Interviewer: What is the starting design, and how does it sit on its target?

The target, a bacterial DUF1819 domain-containing protein: MNINSDINVLGSLSDFSLISALLVEGKNNTNYQAYSNIKTNRSYKRFASAITNTLIKFTDPNMEYLIRDVFEHEGLSAHCLLLIFWNACVNNELLDYLNQKVYFPALYSGRAALKKDEVVACLQELKQSETAMQKWTDSTIETTASKYLTFLKKFNLMEGRVNKTIAPPVMSDKELILFIYWLLSVEPKTNLLESGWLPYCFLEKELFIQQIMQKRYMKFYNLQYSVNNLKIEPTFSYKELYHELG

The starting binder, a 66-residue minibinder: MRLDPEKLEELEELGIFSSPPPLYFAMNADGDVIAAYRRDDGDLVVYIYVDGVLFIIRITAEELRQ

Here is the predicted structure of the unmutated complex.
């Protein structure tokens, strides 16, 4: 597993204005003084590197176009942040690991709260098998666990200050269609029911299957479902999708 | 696109889009739908909507065992 400290850096951001700036201006934005929470050029480079390596690292030109199209029209809206969150989870293996081992089990079992100690326990267990974590102190694990929960809050997956509660995004029509197109961009398997990315729809599996069969979605994709098989083919290009969502 | 709003409304009134997950379901942008459900009595009901025509096939539990 490729493991870095980008979660710690991203969880320390005070707001998302630097994300917007990097999407517009790219690597040429050197005016860190416009960001009152960034006091030095070194801190700017840390935050900019974490953002560009995780949140806005684009390996799929289709998803890059869609994310930039949403951002151009809505800014860092809930839709844009959801897309960036999914993109970050593709780019950061530790982030996805924590979601799969901690956040999603808690969400899908119906739990209201998620405590830092659960994230710490997960990181301690992972350290036993990962050489990249050999130098991680107990303090580093504690901080990373805290910043992971803060990161989830910043991306609207948790609420509260100290006692964070699970609060997944509302998955209405637009969010579900965006999820389908994102899933198709990242999942190589033809059978989508085998995808490890399915939990990122934030719906229980049976409800998800029922919801995507709605009449109003028929223009966005062709769909075939049987008990253990789900195949979806998009009808729009990623360049067309934002306009067609209305 | 061959979507017929009146026929899609007819399928919607049958509950196809709001039912529990079927045994089989397929849809496309032309408005074609195939859906297969197992009823509580064990019967199989298949809805087939293609080219603007709706077919409903019911196969009893007795017939399925043969």
């Amino acid at each position: 597993m490729n493991i870095n400290s980008d979660i710690n850096v991203l969880g320390s951001l005070s707001d998302f204005s630097l994300i917007s700036a990097l999407l517009v201006e790219g690597k040429n934005n050197t005016n860190y003084q416009a960001y009152s929470n960034i006091k030095t050029n070194r801190s700017y480079k840390r935050f900019a590197s974490a953002i560009t390596n995780t949140l806005i690292k684009f390996t799929d030109p289709n998803m890059e176009y869609l994310i930039r199209d949403v951002f151009e029209h809505e800014g860092l809206s809930a839709h844009c942040l959801l897309l960036i969150f999914w993109n970050a989870c593709v780019n950061n293996e530790l982030l996805d690991y924590l979601n799969q081992k901690v956040y999603f089990p808690a969400l899908y079992s119906g739990r209201a709260a998620l405590k830092k100690d659960e994230v710490v326990a997960c990181l301690q267990e992972l350290k036993q098998s990962e050489t990249a974590m050999q130098k991680w102190t107990d303090s580093t694990i504690e901080t990373t666990a805290s910043k992971y929960l803060t990161f989830l809050k910043k991306f609207n997956l948790m609420e509260g200050r100290v006692n964070k509660t699970i609060a997944p995004p509302v998955m209405s029509d637009k969010e579900l269609i965006l999820f389908i197109y994102w899933l198709l961009s990242v999942e190589p398997k033809t059978n989508l029911l085998e995808s490890g990315w399915l939990p990122y729809c934030f719906l229980e599996k049976e409800l998800f299957i029922q919801q995507i069969m709605q009449k109003r979605y028929m223009k966005f994709y062709n769909l075939q479902y049987s008990v253990n098989n789900l195949k979806i083919e998009p009808t729009f290009s990623y360049k067309e999708l934002y306009h067609e969502l209305g | 696109m061959r979507l017929d709003p009146e026929k899609l409304e007819e399928l919607e009134e049958l509950g196809i889009f709001s039912s529990p997950p079927p045994l089989y379901f397929a849809m496309n942008a032309d408005g074609d739908v195939i859906a297969a459900y197992r009823r509580d009595d064990g019967d199989l009901v298949v809805y087939i909507y293609v080219d603007g025509v709706l077919f409903i096939i019911r196969i009893t539990a007795e017939e399925l065992r043969q």

Designer: The structures are models, and every effect on binding is a prediction from assessing them, not a measurement. Binder residues run up to 66, and the target residues here are all above 200. The binder's first strand pairs with a target strand, through backbone hydrogen bonds from Phe25 to Tyr225 and Met27 to Leu223. Both side chains rest on Met213. Nearby, the binder's Leu8 and Phe17 lie against Lys215 and Met218, and Glu12 forms a salt bridge with Lys215.

Interviewer: What happens with Glu9Phe and Phe25Arg?

Designer: The predicted effect is strongly negative, and the mutant has no reliable placement. Glu9 has no steady contact to lose, but Phe25 covers the target's Met213, Leu223 and Tyr225. A charge probably suits that hydrophobic patch poorly, though the two substitutions can't be separated.

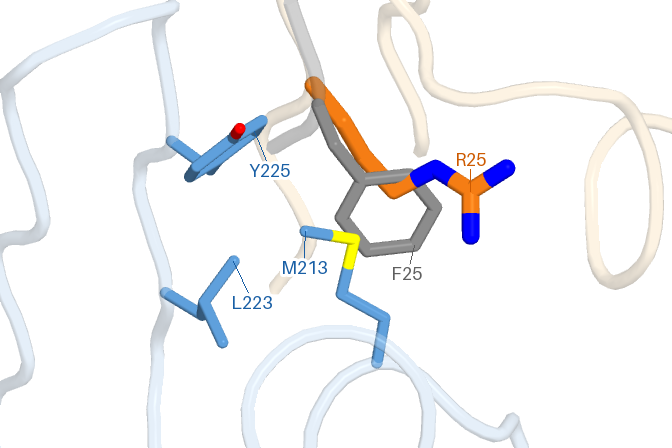
Phe25Arg beside Met213, Leu223 and Tyr225, with the old side chain gray, the new one orange and the target's residues blue. The close-ups each come from a single predicted structure, whose polar contacts are dashed; the text goes by what most predictions agree on, which may be fewer bonds.

Interviewer: And Leu23Ile with Ala29Lys?

Designer: Predicted binding is greatly reduced, with no dependable binding mode. Leu23 only grazes the target, whereas Ala29 sits against Thr235 and hydrogen-bonds to Asn222 through its backbone. A long lysine may not fit that loop position.

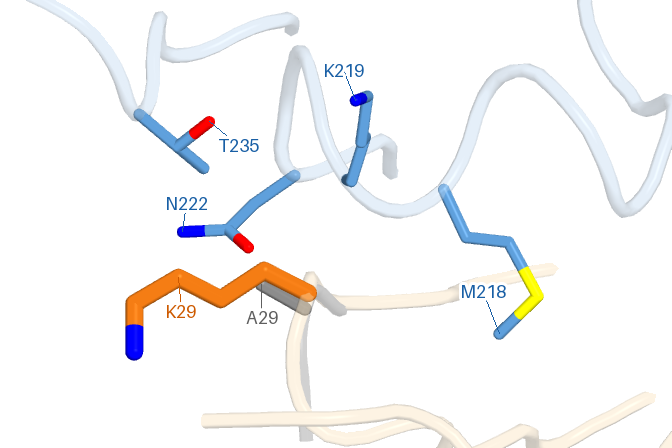
Ala29Lys with the target's Met218, Lys219, Asn222 and Thr235.

Interviewer: What about Phe25Ile, Met27Leu and Val33Ile, which all stay hydrophobic?

Designer: They are computed to be highly unfavorable, leaving the complex uncertain. The original Met27 reaches Met213, Tyr217, Met218, Tyr221 and Leu223, and Val33 also touches Met218. Shape may matter here, since branched side chains can't copy a flat ring or a flexible methionine.

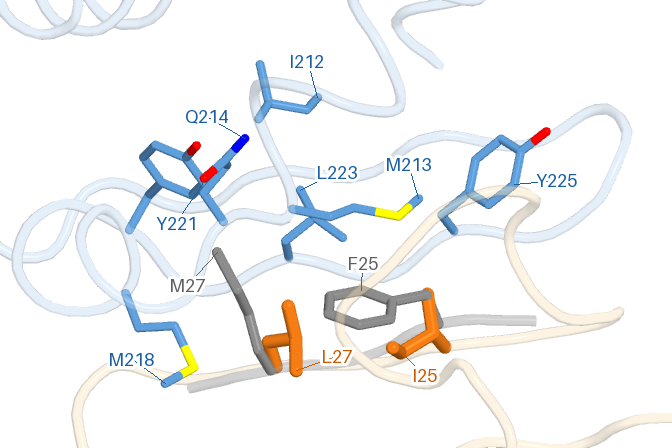
Met27Leu and Phe25Ile near the target's Met213, Met218, Leu223 and Tyr225.

Interviewer: How do Pro22Leu, Met27Val and Asn28Tyr fare?

Designer: The set is predicted to be very deleterious, and no convincing arrangement emerges. It alters Pro22 against Met213 and Tyr225, and Asn28 against Asn222. Valine also lacks methionine's reach, which could leave a gap at position 27.

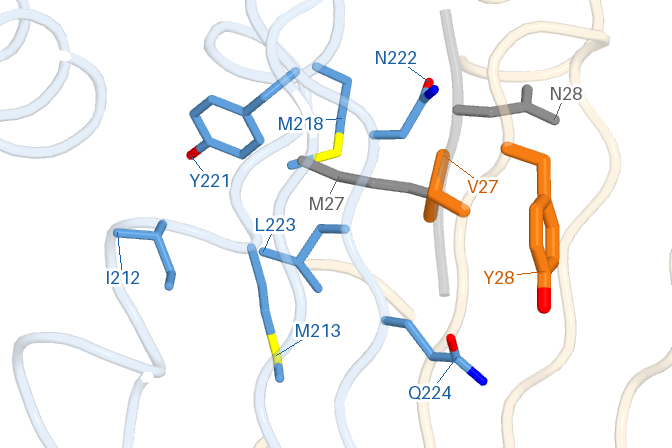
Met27Val and Asn28Tyr near the target's Met213, Met218, Asn222 and Leu223.

Interviewer: Suppose the substitutions are Leu8Gln, Glu12Gln and Pro22Gly.

Designer: Predicted binding is sharply reduced, and the binder's position becomes unclear. Glutamine makes position 8 polar beside Met218 and removes the charge that Glu12 offers Lys215. Glycine probably loosens the loop that meets Met213. Any of these could contribute.

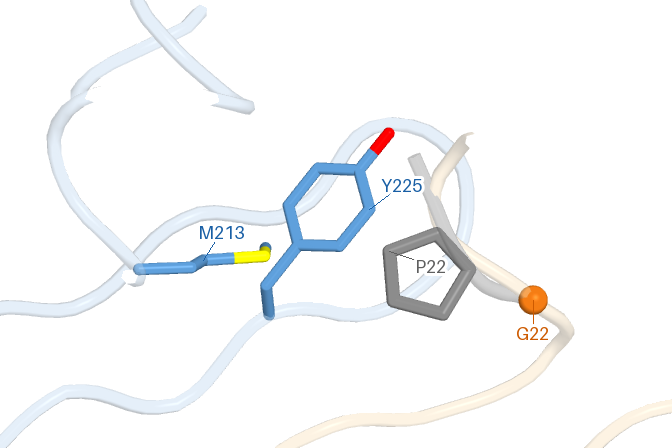
Pro22Gly beside the target's Met213 and Tyr225.

Interviewer: What comes of Pro22Gln, Leu23Val and Met27Arg?

Designer: A large negative effect is predicted, again without a trustworthy pose. Leu23 is peripheral, but Pro22 and Met27 both lie on Met213. Polar and charged replacements would plausibly be costly to bury there.

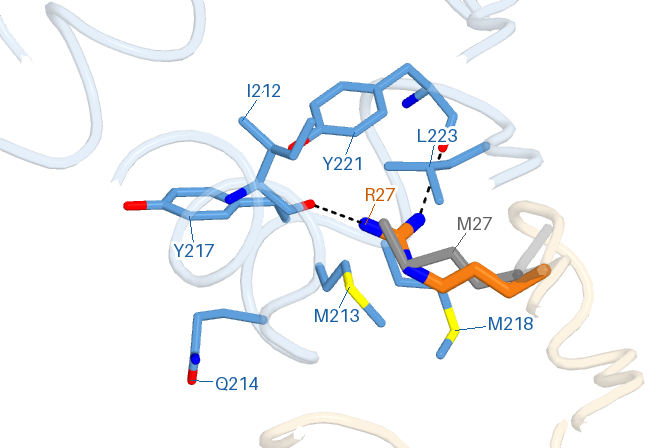
Met27Arg among target residues including Met213, Met218, Tyr221 and Leu223.

Interviewer: And Glu12Arg, Phe25Leu and Ala26Gly?

Designer: That mutant is computed to be very unfavorable and finds no clear seat. Arginine puts a positive charge where Glu12 pairs with Lys215, and leucine offers Met213 less surface than phenylalanine. Glycine removes the methyl that touches Gln224 and may weaken the strand.

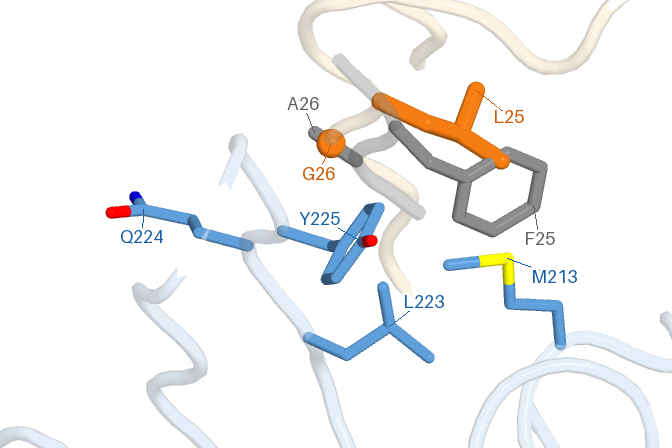
Phe25Leu and Ala26Gly with the target's Met213, Leu223, Gln224 and Tyr225.

Interviewer: What does Pro21Asp do alongside Phe25Ala?

Designer: Predicted binding is heavily reduced, and the docking is unresolved. Pro21 only brushes Tyr225, so losing the ring that covers Met213 and Leu223 seems the likelier cause, though the aspartate may add to it.

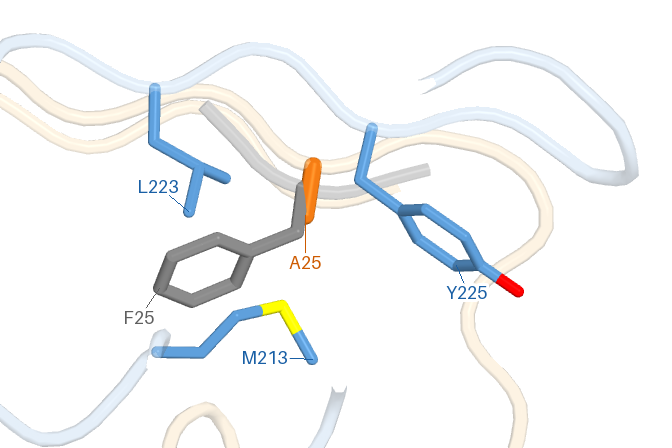
Phe25Ala beside the target's Met213, Leu223 and Tyr225.

Interviewer: How about Glu9Asp, Tyr24Arg and Asn28Ile?

Designer: They are predicted to be strongly deleterious, with no credible complex, so the starting design remains the best design so far. Glu9 has no steady partner, Tyr24 skims Gln224 through Ser226, and Asn28 touches Asn222. These modest contacts don't explain the loss.

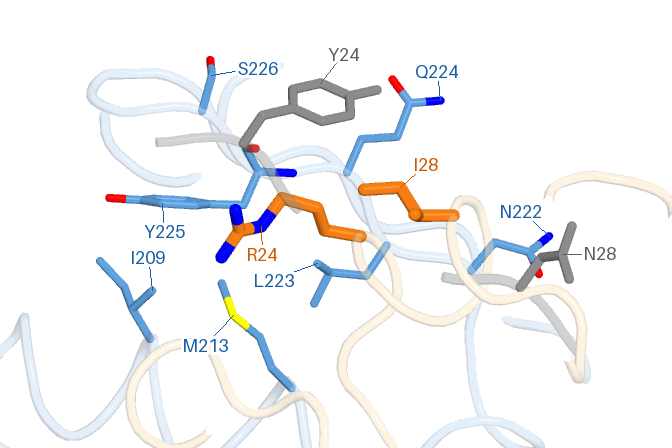
Tyr24Arg and Asn28Ile, overlaid on the earlier design's pose, along the target's Asn222 through Ser226.

Interviewer: What about Glu9Asp with Pro21Ile?

Designer: Predicted binding is improved, and this becomes the best design so far. Asp9 gains a salt bridge with Lys215. Where proline only brushes Tyr225, Ile21 nestles against Glu206, Ile209, Gln210 and Tyr225, although Pro22 and Phe25 lose their packing against that tyrosine. Both the charge pair and the wider hydrophobic contact could help. Asp9 also appears in the previous mutant, so it is evidently no guarantee.

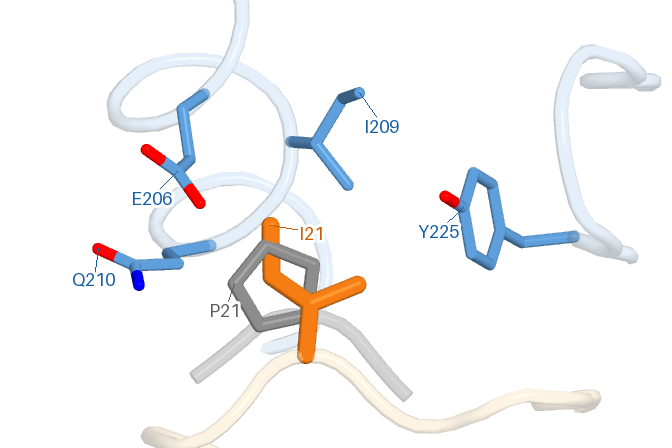
Pro21Ile with the target's Glu206, Ile209, Gln210 and Tyr225.

Interviewer: On that design, what do Ala26Ile, Asn28Arg and Asp30Asn do?

Designer: The predicted effect is positive, and all three carry forward. Ile26 still meets Gln224, Arg28 still meets Asn222, and position 30 still has no steady partner. A few contacts elsewhere disappear, including Met27 with Tyr217, so the contacts offer no clear explanation. Isoleucine's preference for strands might help.

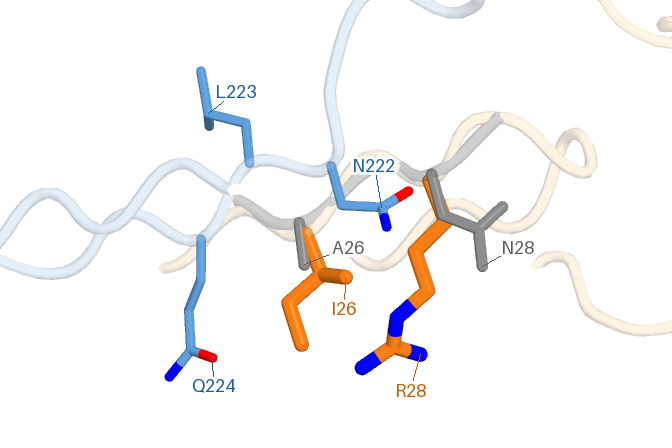
Asn28Arg and Ala26Ile opposite the target's Asn222, Leu223 and Gln224.

Interviewer: What follows from Glu12Arg, Ile26Val and Arg28Glu?

Designer: Against the best design so far, they are computed to be highly unfavorable. Val26 keeps its contact with Gln224, but Arg12 loses the salt bridge to Lys215, and Glu28 hardly reaches Asn222. The binder's Leu3 also leaves Lys219, and Phe17 leaves Met218. The two charge reversals are the likelier culprits.

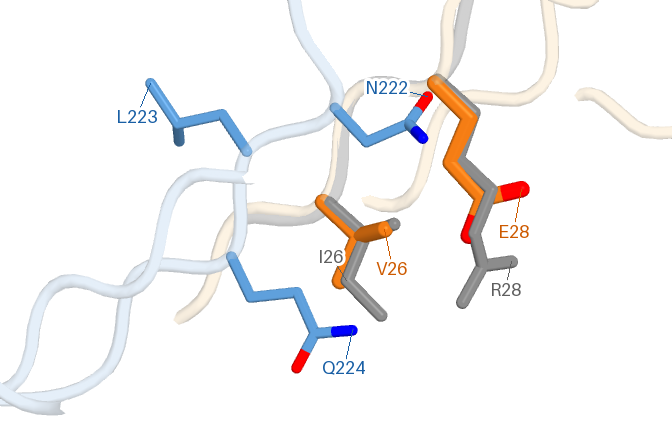
Ile26Val and Arg28Glu opposite the target's Asn222, Leu223 and Gln224.

Interviewer: And Leu3Gln, Pro22Trp and Leu23Trp?

Designer: Predicted binding is much reduced. Gln3 gives up leucine's contacts with Met218 and Lys219. Trp22 only grazes Met213, where proline sits snugly, and Trp23 stays peripheral. Ile21 also loses Glu206 and Ile209, suggesting that the added bulk displaces the loop.

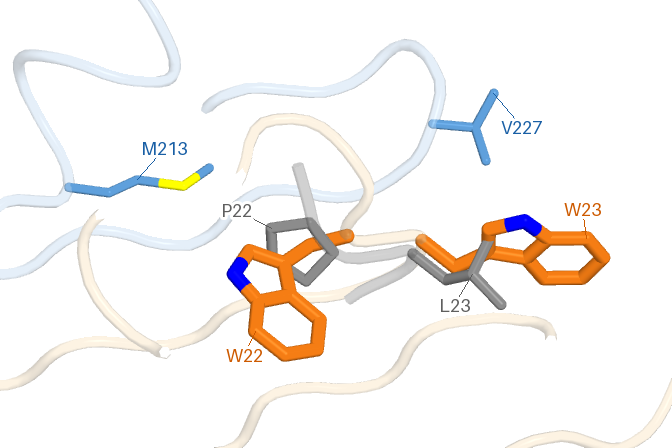
Leu23Trp and Pro22Trp with the target's Met213 and Val227.

Interviewer: What if the pair is Leu3Phe and Leu23Tyr?

Designer: It is predicted to be roughly neutral and isn't kept. Tyr23 settles against Val227, while Phe3 loses Lys219 and only skims Met218. The gain and loss may cancel, or these edge positions may matter little.

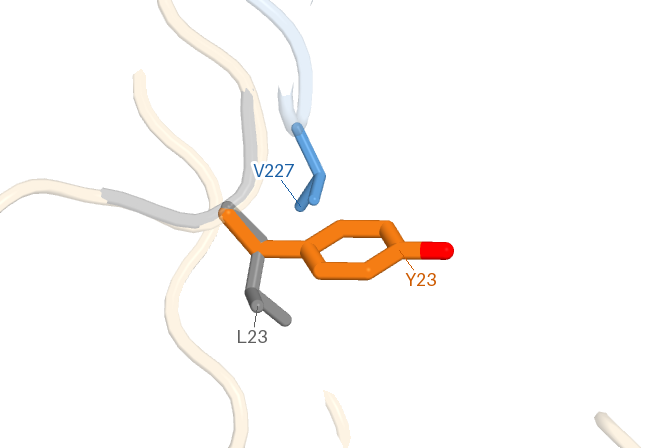
Leu23Tyr beside the target's Val227.

Interviewer: How does Phe25Ala with Met27Glu come out?

Designer: The predicted effect is severely negative. Both backbone hydrogen bonds survive, but Ala25 loses Met213 and Leu223, and Glu27 keeps only Met213 among methionine's packing partners. Leu8 also leaves Met218, and the Glu12 salt bridge breaks. Strand pairing apparently isn't enough without hydrophobic side chains to support it.

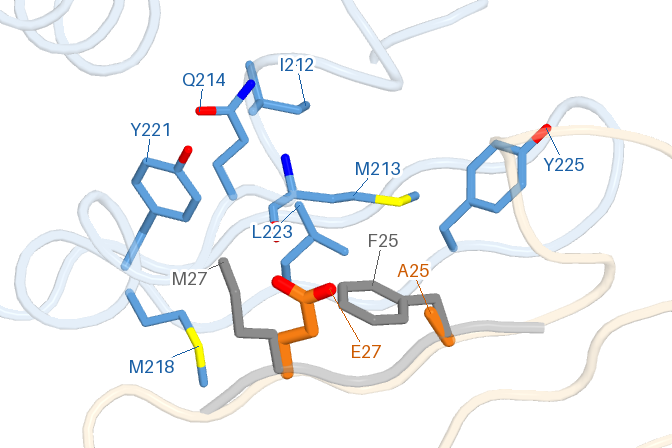
Met27Glu and Phe25Ala near the target's Met213, Met218, Leu223 and Tyr225.

Interviewer: What about Leu23Thr and Ile26Asn?

Designer: Predicted binding is essentially unchanged, so neither carries forward. Thr23 touches the target as lightly as leucine does. Asn26 stays against Gln224 and adds a hydrogen bond to it, perhaps making up for the lost hydrophobic surface. Both positions seem to tolerate polarity.

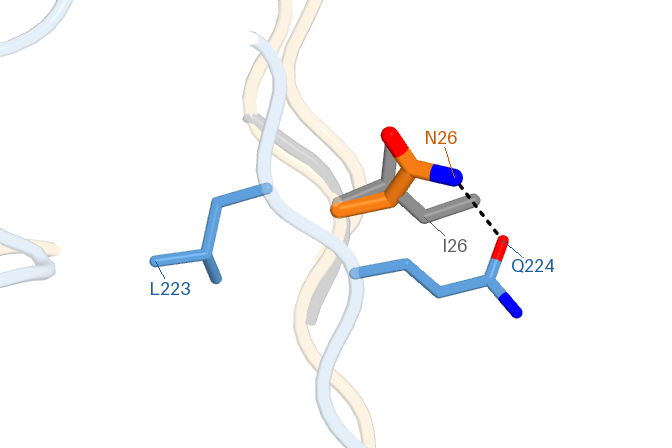
Ile26Asn beside the target's Leu223 and Gln224.

Interviewer: And Pro5Glu, Ile16Val and Ser19Gly?

Designer: Together they are predicted to be beneficial, giving a new best design so far. Glu5 comes just within reach of Lys215, while position 16 still has no steady partner. Gly19 replaces serine's hydrogen bond to Gln210 with one from its backbone. Phe17 trades a backbone hydrogen bond to Gln214 for packing there, and Leu3 loses Lys219. A more adaptable loop or extra negative charge near Lys215 might account for the gain.

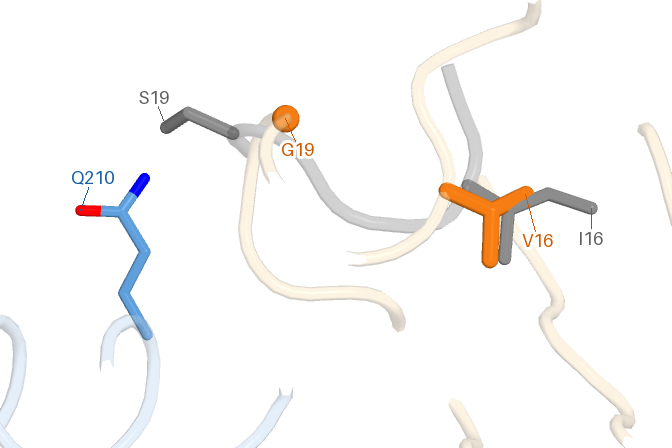
Ser19Gly and Ile16Val, with the target's Gln210.

Interviewer: From there, what do Asp9Glu, Phe17Tyr and Pro21's replacement changing again, as Ile21Gly, do?

Designer: They are computed to be strongly unfavorable and are dropped. Glu9 loses the salt bridge with Lys215, and Tyr17 loses Met213 while keeping phenylalanine's other partners. Gly21 abandons Glu206, Ile209, Gln210 and Tyr225, and Gly19's hydrogen bond disappears. Phe25 regains Tyr225, apparently too little to compensate.

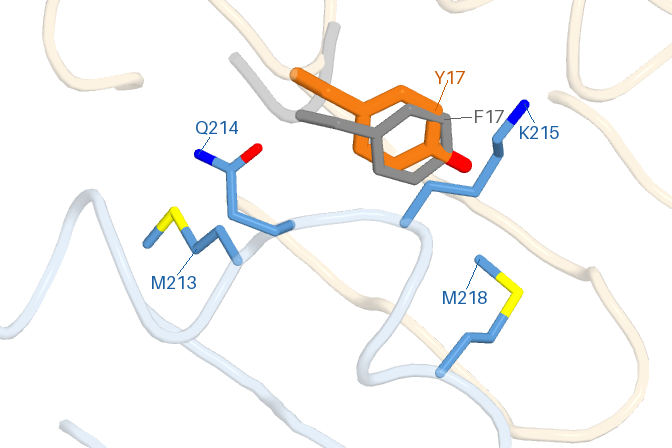
Phe17Tyr with the target's Met213, Gln214, Lys215 and Met218.

Interviewer: Which design is best overall?

Designer: The one carrying Pro5Glu, Glu9Asp, Ile16Val, Ser19Gly, Pro21Ile, Ala26Ile, Asn28Arg and Asp30Asn. Its predicted binding is greatly improved over the start, and its interface is modelled with confidence.

Its sequence is: MRLDEEKLDELEELGVFSGPIPLYFIMRANGDVIAAYRRDDGDLVVYIYVDGVLFIIRITAEELRQ

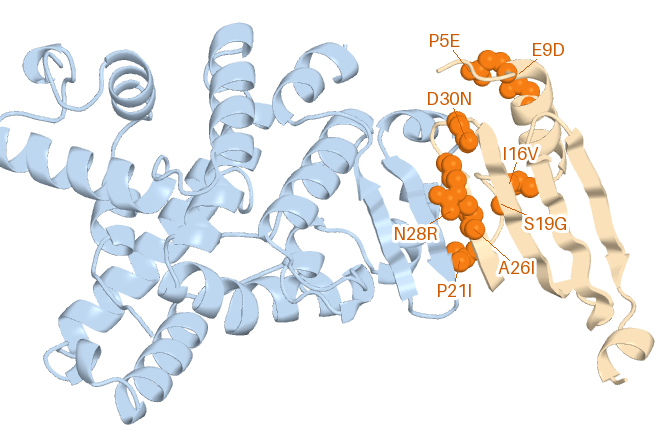
The whole final complex, with the target pale blue, the binder pale orange and side chains that differ from the start as orange spheres.

Interviewer: So what does this target want from a binder?

Designer: The predictions favor a strand paired with the target's Leu223 and Tyr225, with Phe25 and Met27 covering the hydrophobic surface around Met213. They favor nonpolar Leu8 and Phe17 against Met218, compact Pro22 on Met213, and Ile21 reaching Ile209 and Tyr225. Acidic Asp9 and Glu12 suit the target's Lys215. Small Gly19 and Ala29 make backbone hydrogen bonds to Gln210 and Asn222, and Arg28 fits beside Asn222, while positions 23 and 26 allow more variety.

Every mutant changes several residues, so individual contributions remain inferences. Still, the predictions argue against shrinking, branching or charging positions 25 and 27, replacing Pro22, stripping the side chain from position 21, or facing Lys215 with a positive charge.